Nanobody design against an Imm32 family immunity protein from Micromonosporaceae

Target sequence: MDELRHCRLSVDNGELQLAGPPSALRALSQYLRRPAETWNVAITNGSVSQEVSSGPLLVSLRGVTTLHFSGGRQFLDIVWDALDGVAEQAMTADDRSINRHQHIEYFPGDEYRSPDSVPLVIVADWPE

Starting nanobody, numbered sequentially along the chain: EVQLVESGGGLVQAGGSLRLSCVASGITIGGNLLAWYRQPPGNERDWVATIFRDLTVYADSVKGRFTVSRDNAKNTLYLQMNSLEPEDTATYYCWDFNTEIWGQGTLVTVSS

Here is the predicted structure of the unmutated complex.
């Protein structure tokens, strides 16, 4: 729980970002993967919520600062894998001054993501 | 220095419409997450709507009646309010996520 507070919602260069150190991103991924229908967890500058459904991945904003993920578990895996993958890339990098990131966004013809999704960037960074 | 200035409030009869404006300076609204809030007399500020790029989100109480939009050339955020009800009476504020700056507010009074 304390680790999740190191995750942050931000807007940078016109992009919505979910950022944190590698350990925080992994903790968030583990939390979201738990077998439950709905999750809501506070992070810095906002919250993350998740709803398991049957459709493609929908990344959305609820209220002002709630980042919401919904979809079938097989599509939510896109978010969980991105959190883990960016964290892994950052942990294996030899230069901590380089932030690792991955975009989650819809492209035409995408069967896995809803066209209504907000573009999201997942960023691994290191605290000073 | 960031500044948000609301305008367009006034007295309107129930069922009427108003368009609120929020002019920004010191930030460019096109890339920012912005919100409208309202504070009914004697109550706390309530969230009304959010805009970020092409995304708009509305509180259930205003969905279908209010529309948020922006004009990037004028660096201005708008709130079009239709089918107004007495319960919409409030001071309306715009708010910027990154700076946490509020505008001064503009009063909307909806009479029956």
């Amino acid at each position: 729980m304390d680790e999740l507070r190191h995750c942050r919602l931000s807007v940078d260069n016109g992009e919505l970002q979910l950022a944190g150190p590698p350990s925080a991103l992994r903790a968030l991924s583990q939390y979201l993967r738990r077998p439950a229908e709905t999750w809501n967890v506070a992070i810095t500058n906002g919250s993350v919520s998740q709803e398991v459904s049957s459709g493609p991945l929908l990344v959305s904003l609820r209220g002002v600062t709630t980042l919401h993920f919904s979809g079938g578990r097989q599509f939510l895996d896109i978010v969980w894998d991105a959190l883990d993958g960016v964290a892994e890339q950052a942990m294996t990098a030899d230069d901590r001054s380089i932030n690792r990131h991955q975009h989650i966004e819809y492209f035409p013809g995408d069967e896995y993501r809803s066209p209504d999704s907000v573009p999201l960037v997942i960023v691994a960074d290191w605290p000073e | 220095e960031v500044q948000l200035v609301e305008s367009g409030g006034g007295l309107v009869q129930a069922g009427g419409s108003l368009r609120l404006s929020c002019v920004a300076s010191g930030i460019t609204i096109g890339g920012n997450l912005l919100a409208w809030y309202r504070q009914p007399p004697g109550n706390e500020r309530d969230w009304v709507a959010t805009i970020f790029r092409d995304l708009t989100v509305y509180a259930d109480s205003v969905k279908g009646r209010f529309t948020v939009s922006r004009d990037n050339a004028k660096n201005t955020l708008y709130l079009q309010m239709n089918s107004l009800e007495p319960e919409d009476t409030a001071t309306y504020y715009c708010w910027d996520f990154n700076t946490e700056i509020w505008g001064q507010g503009t009063l909307v009074t909806v009479s029956s």

All structures and outcomes here are computed predictions, and none has been measured in the laboratory.

Design 1. With L33I in CDR1 and L55I in CDR2, the nanobody ranks about the same as its parent, the starting sequence. Ile33 rests against target Val11, as the leucine does. Ile55 keeps target Val118 but loses Leu61, and binder Phe52 loses contact with target Glu15. Both replacements preserve size and hydrophobicity, which may explain the tolerance. Neither is kept.

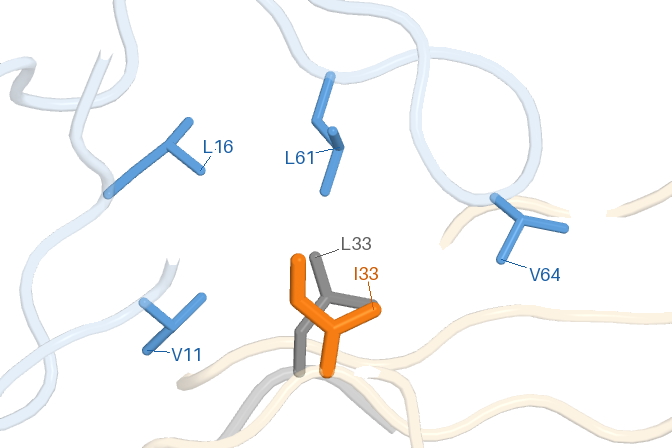
L33I beside target Val11, Leu16, Leu61 and Val64, with the old side chain gray, the new one orange and the target blue. Here and below, any dashes link polar atoms that lie close in one sampled model; the text goes by what most predictions agree on, which may be fewer bonds.

Design 2. L33F and L55K make a far poorer predicted binder. The modelled complex is too uncertain to show new contacts. In the parent, these leucines meet target Val11, Leu61 and Val118. A rigid ring may crowd that hydrophobic surface, or a charge may suit it poorly, but the effects cannot be separated. The parent stays.

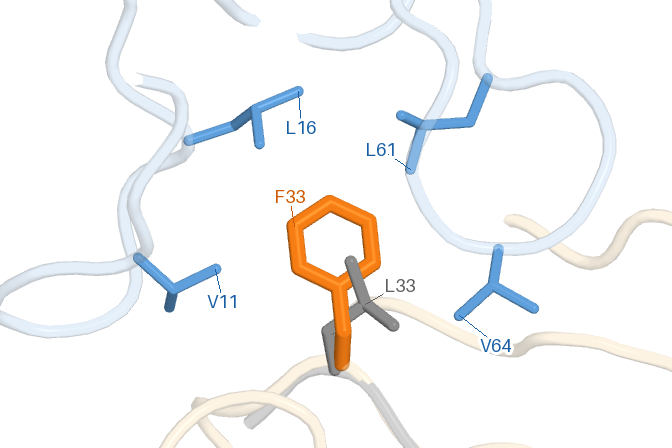
L33F overlaid on the parent's pose, near target Val11, Leu16, Leu61 and Val64.

Design 3. Predicted affinity increases with L55N and V57D, both in CDR2. Asn55 retains the leucine's contact with target Val118 and hydrogen-bonds to the backbone of Leu61. Where Val57 only grazes target Leu61 and Gly63, Asp57 hydrogen-bonds to the Gly63 backbone. Elsewhere, binder Arg53 gains target Pro119, while binder Ala35 and Phe52 lose target Val64 and Glu15, respectively. The likely lesson is that exposed backbone offers partners for short polar side chains, even beside hydrophobic residues. This design becomes the parent.

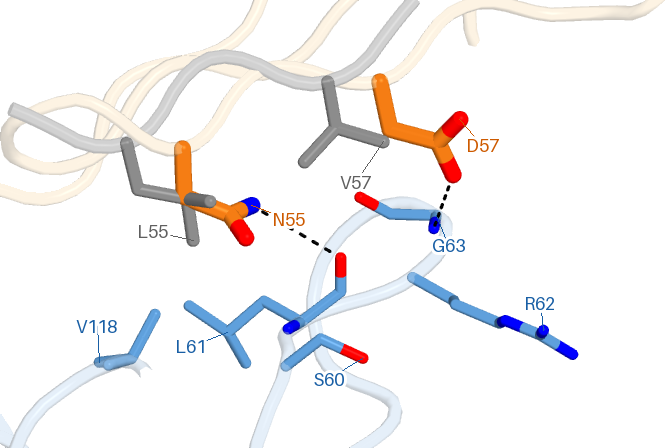
L55N and V57D with target Ser60, Leu61, Arg62, Gly63 and Val118.

Design 4. Combining F52V in CDR2 with F97M in CDR3 is predicted to destabilize the complex greatly, and no reliable binding arrangement emerges. In the parent, Phe52 lies across target Val11, Gly14, Leu16, Leu61 and Val118, while Phe97 covers target Leu9, Ser10, Val11 and Thr65. A small valine and a flexible methionine probably cannot reproduce those broad, flat contacts, though either could be responsible. Both phenylalanines stay.

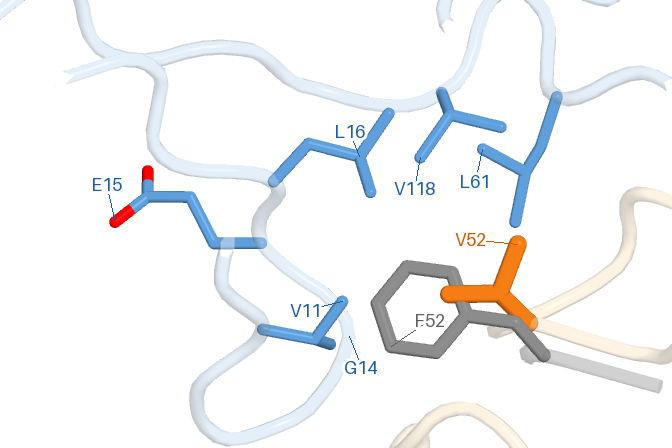
F52V among target Val11, Gly14, Glu15, Leu16, Leu61 and Val118.

Design 5. R53L in CDR2 and N98D in CDR3 leave predicted affinity essentially unchanged. Leu53 still touches target Pro119 but lacks the arginine's hydrogen bond to the Gly14 backbone. Asp98 likewise stays against target Val11 while losing the asparagine's bond to its backbone. These bonds appear dispensable here, so a drawn hydrogen bond need not be an important one. The parent is retained.

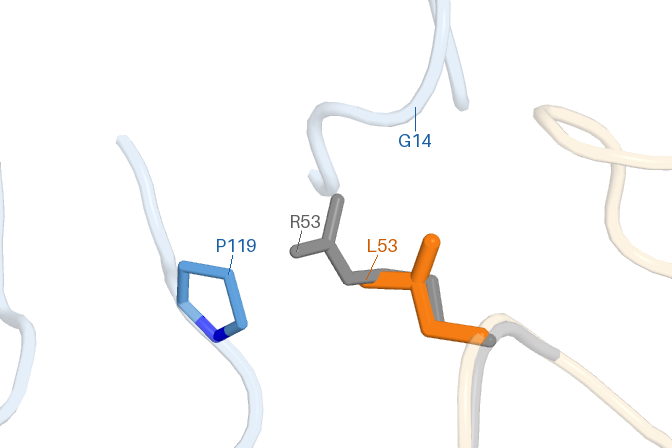
R53L next to target Gly14 and Pro119.

Design 6. The nanobody carrying G31K in CDR1 and N98Q in CDR3 is expected to be a stronger binder. Gly31 only brushes target Val11 and Gly14. Lys31 lies along target Asn13 and Gly14 and hydrogen-bonds to Asn13, while its backbone bonds to that of Gly14. Gln98 preserves the hydrogen bond to the target Val11 backbone, with less packing. The new contacts suggest that a long side chain with a polar tip suits this target loop, although the lysine is not tested alone. Both replacements are carried forward.

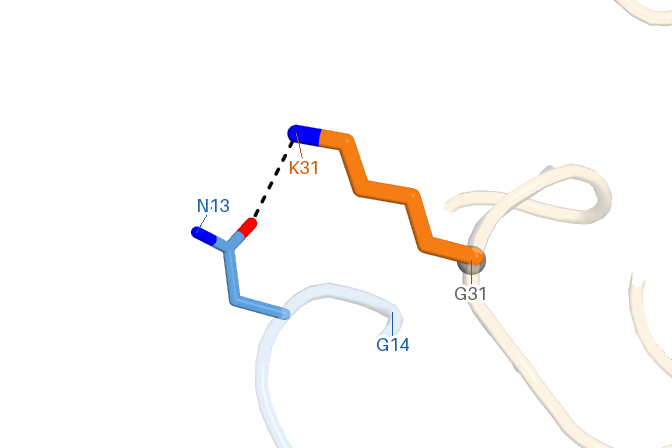
G31K alongside target Asn13 and Gly14.

Design 7. Predicted affinity decreases sharply with F52E and R53V in CDR2. The nanobody can no longer be placed with confidence. Glutamate would put a charge where Phe52 meets target Val11, Leu16, Leu61 and Val118, and valine cannot make the side-chain hydrogen bonds of arginine. Since design 5 tolerates losing Arg53, the glutamate is the likelier cause, though valine may contribute. The parent is unchanged.

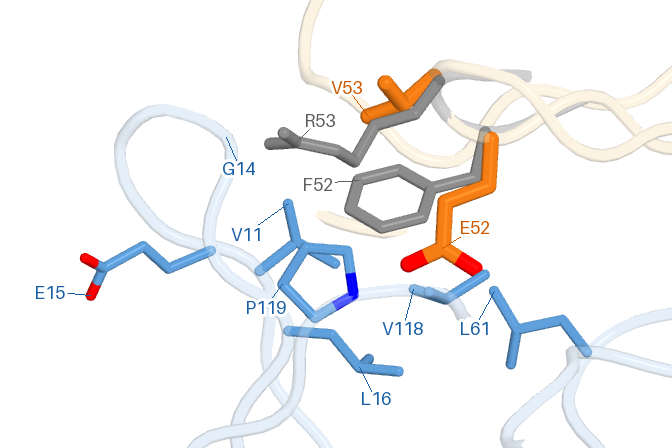
F52E and R53V superimposed on the parent's pose, with target Val11, Gly14, Glu15, Leu16, Leu61, Val118 and Pro119.

Design 8. T50Y in CDR2 together with F97W in CDR3 ranks far lower, without a trustworthy model of the complex. The parent's small Thr50 hydrogen-bonds to the backbone of target Gly63, and its Phe97 fits against the target's Leu9 to Val11 strand. Both replacements add bulk, so crowding at either site is a plausible explanation. Neither is adopted.

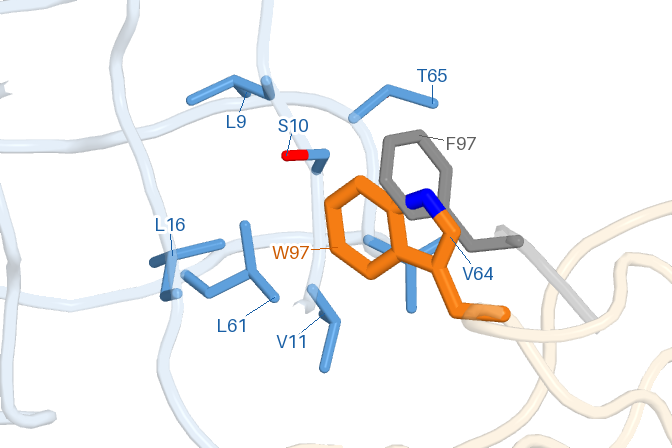
F97W near target Leu9, Ser10, Val11, Leu16, Leu61, Val64 and Thr65.

Design 9. N32S in CDR1 and D54S in CDR2 give a better predicted binder. Asn32 has only a marginal contact with target Val11, and Asp54 and the new serines have no persistent target contact. Binder Phe97 even loses a contact with target Asn45. The contacts do not explain the gain; altered loop shape or removal of a negative charge is only a conjecture. This design is the new parent.

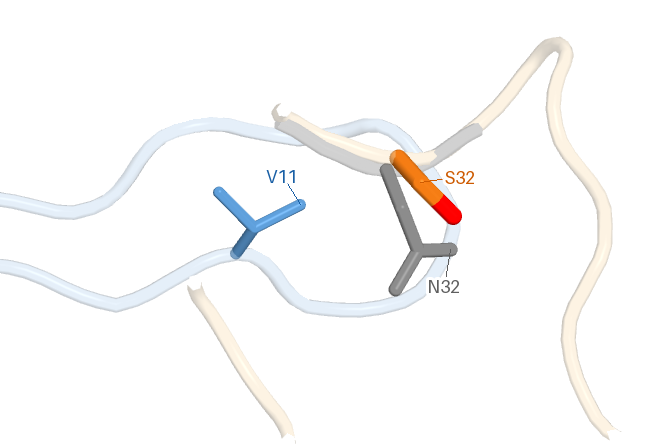
N32S near target Val11.

Design 10. With N55V in CDR2 and F97L in CDR3, the nanobody is expected to be a much weaker binder. Val55 cannot make the asparagine's hydrogen bond to the target Leu61 backbone, and it scarcely reaches Leu61 or Val118. Leu97 keeps target Ser10 and Thr65 and gains Asn45, but gives up Leu9 and Val11. Binder Lys31 and Leu33 also lose contacts, while binder Trp95 gains target Thr65. The smaller side chains seem to loosen the fit beyond their own sites. The parent stays.

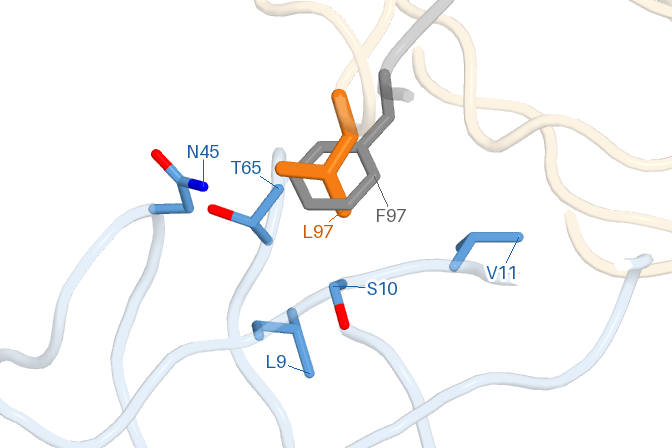
F97L with target Leu9, Ser10, Val11, Asn45 and Thr65.

Design 11. I29L in CDR1 and T56L in CDR2 have no appreciable effect on the ranking. Neither position holds a lasting contact with the target before or after, so the leucines presumably have nothing there to engage. Binder Phe52 trades target Leu16 for Glu15. The replacements are dropped.

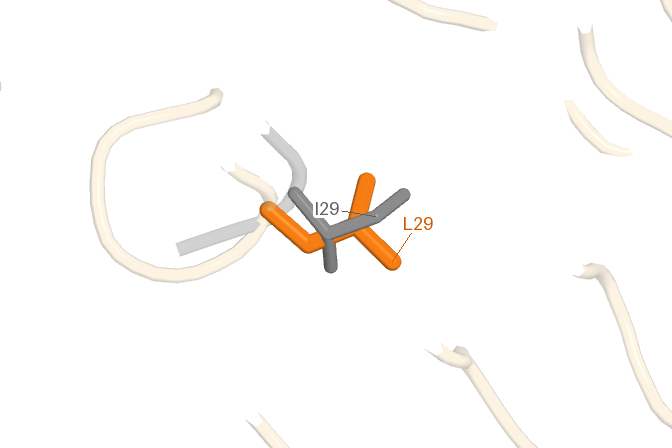
I29L, with no target residue close enough to draw.

Design 12. The pair T50E and F97Y is predicted to destabilize the complex severely. Glu50 exchanges the threonine's hydrogen bond to the target Gly63 backbone for one to Val64, and presses against Leu61 and Val64. Tyr97 hydrogen-bonds to the backbones of target Leu9 and Asn45 but no longer packs against Leu9. Meanwhile, binder Lys31 loses its backbone bond to target Gly14, and binder Asn55 loses packing with target Leu61. The new bonds may not repay the cost of enclosing polar groups and disturbing neighbors. Neither replacement is kept.

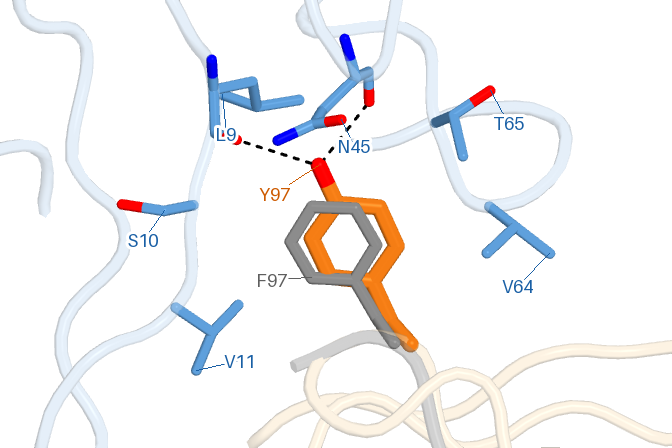
F97Y with target Leu9, Ser10, Val11, Asn45, Val64 and Thr65.

Design 13. Predicted affinity holds roughly steady when I29L is paired with T99S in CDR3. Old and new residues alike lack sustained target contact, and the only difference is that binder Phe52 picks up target Glu15. As in design 11, modest changes outside the contact surface appear neutral. The parent remains.

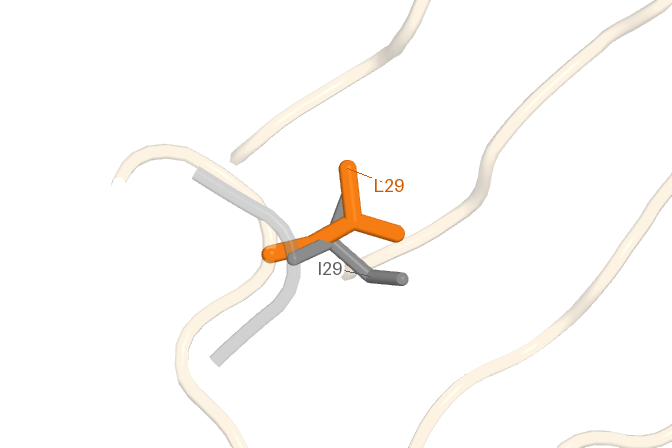
I29L, with no target residue within drawing distance.

Design 14. T50R and F52Q, both in CDR2, yield a poorer predicted binder. Arg50 keeps the threonine's bond to the target Gly63 backbone, adds bonds to the Leu61 and Val64 backbones, and packs against both residues. Gln52 bonds to the target Gly14 backbone but loses all the ring's hydrophobic packing. Binder Asn55 loses its bond to target Leu61, and binder Leu33 and Arg53 shed contacts, though binder Phe97 regains target Asn45. Extra hydrogen bonds apparently fail to make up for these losses. The parent is retained.

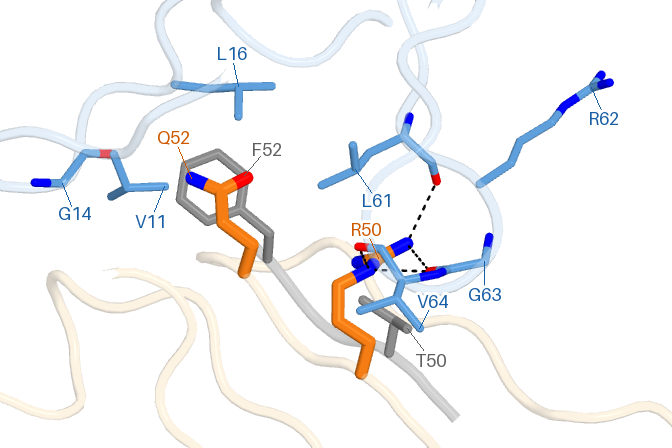
F52Q and T50R with target Val11, Gly14, Leu16, Leu61, Arg62, Gly63 and Val64.

Design 15. With F52Y and D57L in CDR2, the design ranks much lower. Tyr52 retains most of the phenylalanine's packing and adds hydrogen bonds to the backbones of target Gly14 and Leu16. Leu57 touches target Leu61 and Arg62 but forfeits the aspartate's bond to Gly63. Binder Lys31 loses its packing on target Asn13 and its backbone bond to Gly14, and binder Leu33 loses target Leu61. The added hydroxyl may shift the fit, the missing aspartate may matter, or both. Neither replacement goes forward.

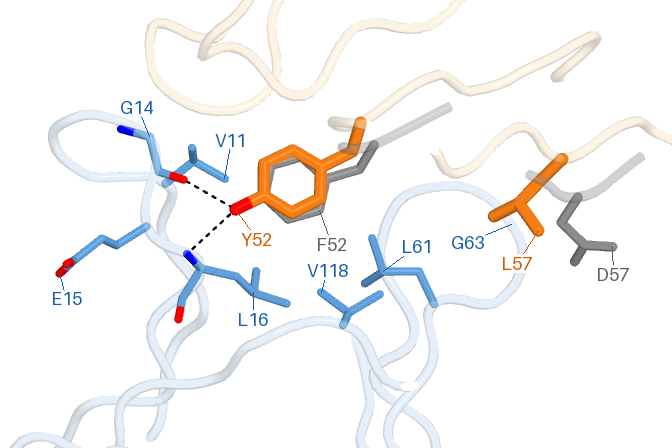
F52Y and D57L with target Val11, Gly14, Glu15, Leu16, Leu61, Gly63 and Val118.

Design 16. N55Q and D57N produce a comparable predicted binder. Gln55 preserves the hydrogen bond to the target Leu61 backbone and touches Ser60 in place of Val118. Asn57 keeps the bond to the target Gly63 backbone and adds one to Leu61. Binder Phe52 and Phe97 gain target Glu15 and Asn45, respectively. Backbone hydrogen bonding therefore seems more relevant than a negative charge at position 57. The parent stays.

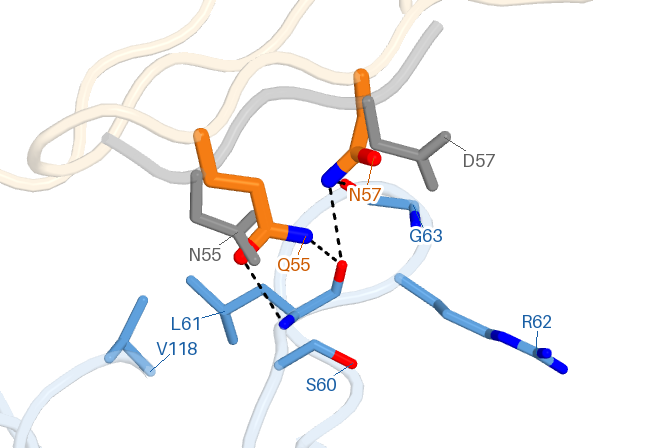
N55Q and D57N with target Ser60, Leu61, Arg62, Gly63 and Val118.

The best overall is design 9, which carries G31K, N32S, D54S, L55N, V57D and N98Q. It ranks far higher than the starting nanobody, and its interface is predicted with confidence.

Final sequence: EVQLVESGGGLVQAGGSLRLSCVASGITIGKSLLAWYRQPPGNERDWVATIFRSNTDYADSVKGRFTVSRDNAKNTLYLQMNSLEPEDTATYYCWDFQTEIWGQGTLVTVSS

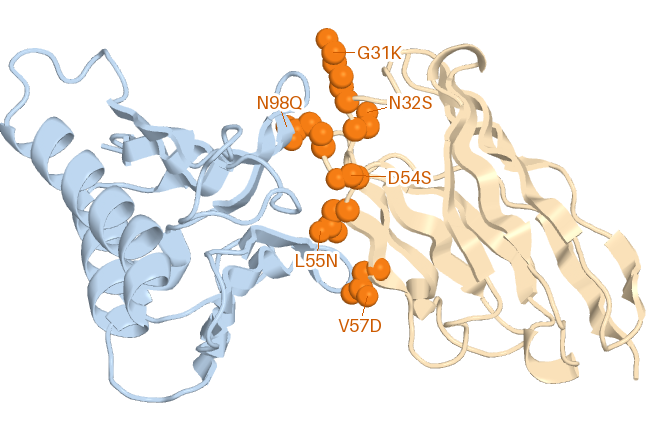
The final complex, with the target pale blue, the nanobody pale orange and side chains that differ from the start as orange spheres.

Against this target, the predictions favor a hydrophobic center bordered by hydrogen bonds, mostly to target backbone. Binder Phe52 covers the patch around target Val11, Leu16, Leu61 and Val118, and binder Phe97 covers Leu9 to Val11 and Thr65. Every design replacing either ring ranks lower, even with tyrosine, although each also carries another replacement. Leucine or isoleucine at binder position 33 meets target Val11, while the unvaried binder Trp47 and Trp95 rest on target Val64.

At the border, the predictions favor lysine at binder position 31 for target Asn13 and Gly14, a small threonine at 50 for Gly63, asparagine or glutamine at 55 for Leu61, and aspartate or asparagine at 57 for Gly63. Binder positions 53 and 98 appear more forgiving, and serines at 32 and 54 are favored together for unclear reasons. The changes to avoid, judging from these paired replacements, are extra bulk or charge at 50, loss of either phenylalanine, and new hydrogen bonds gained at the expense of the existing fit.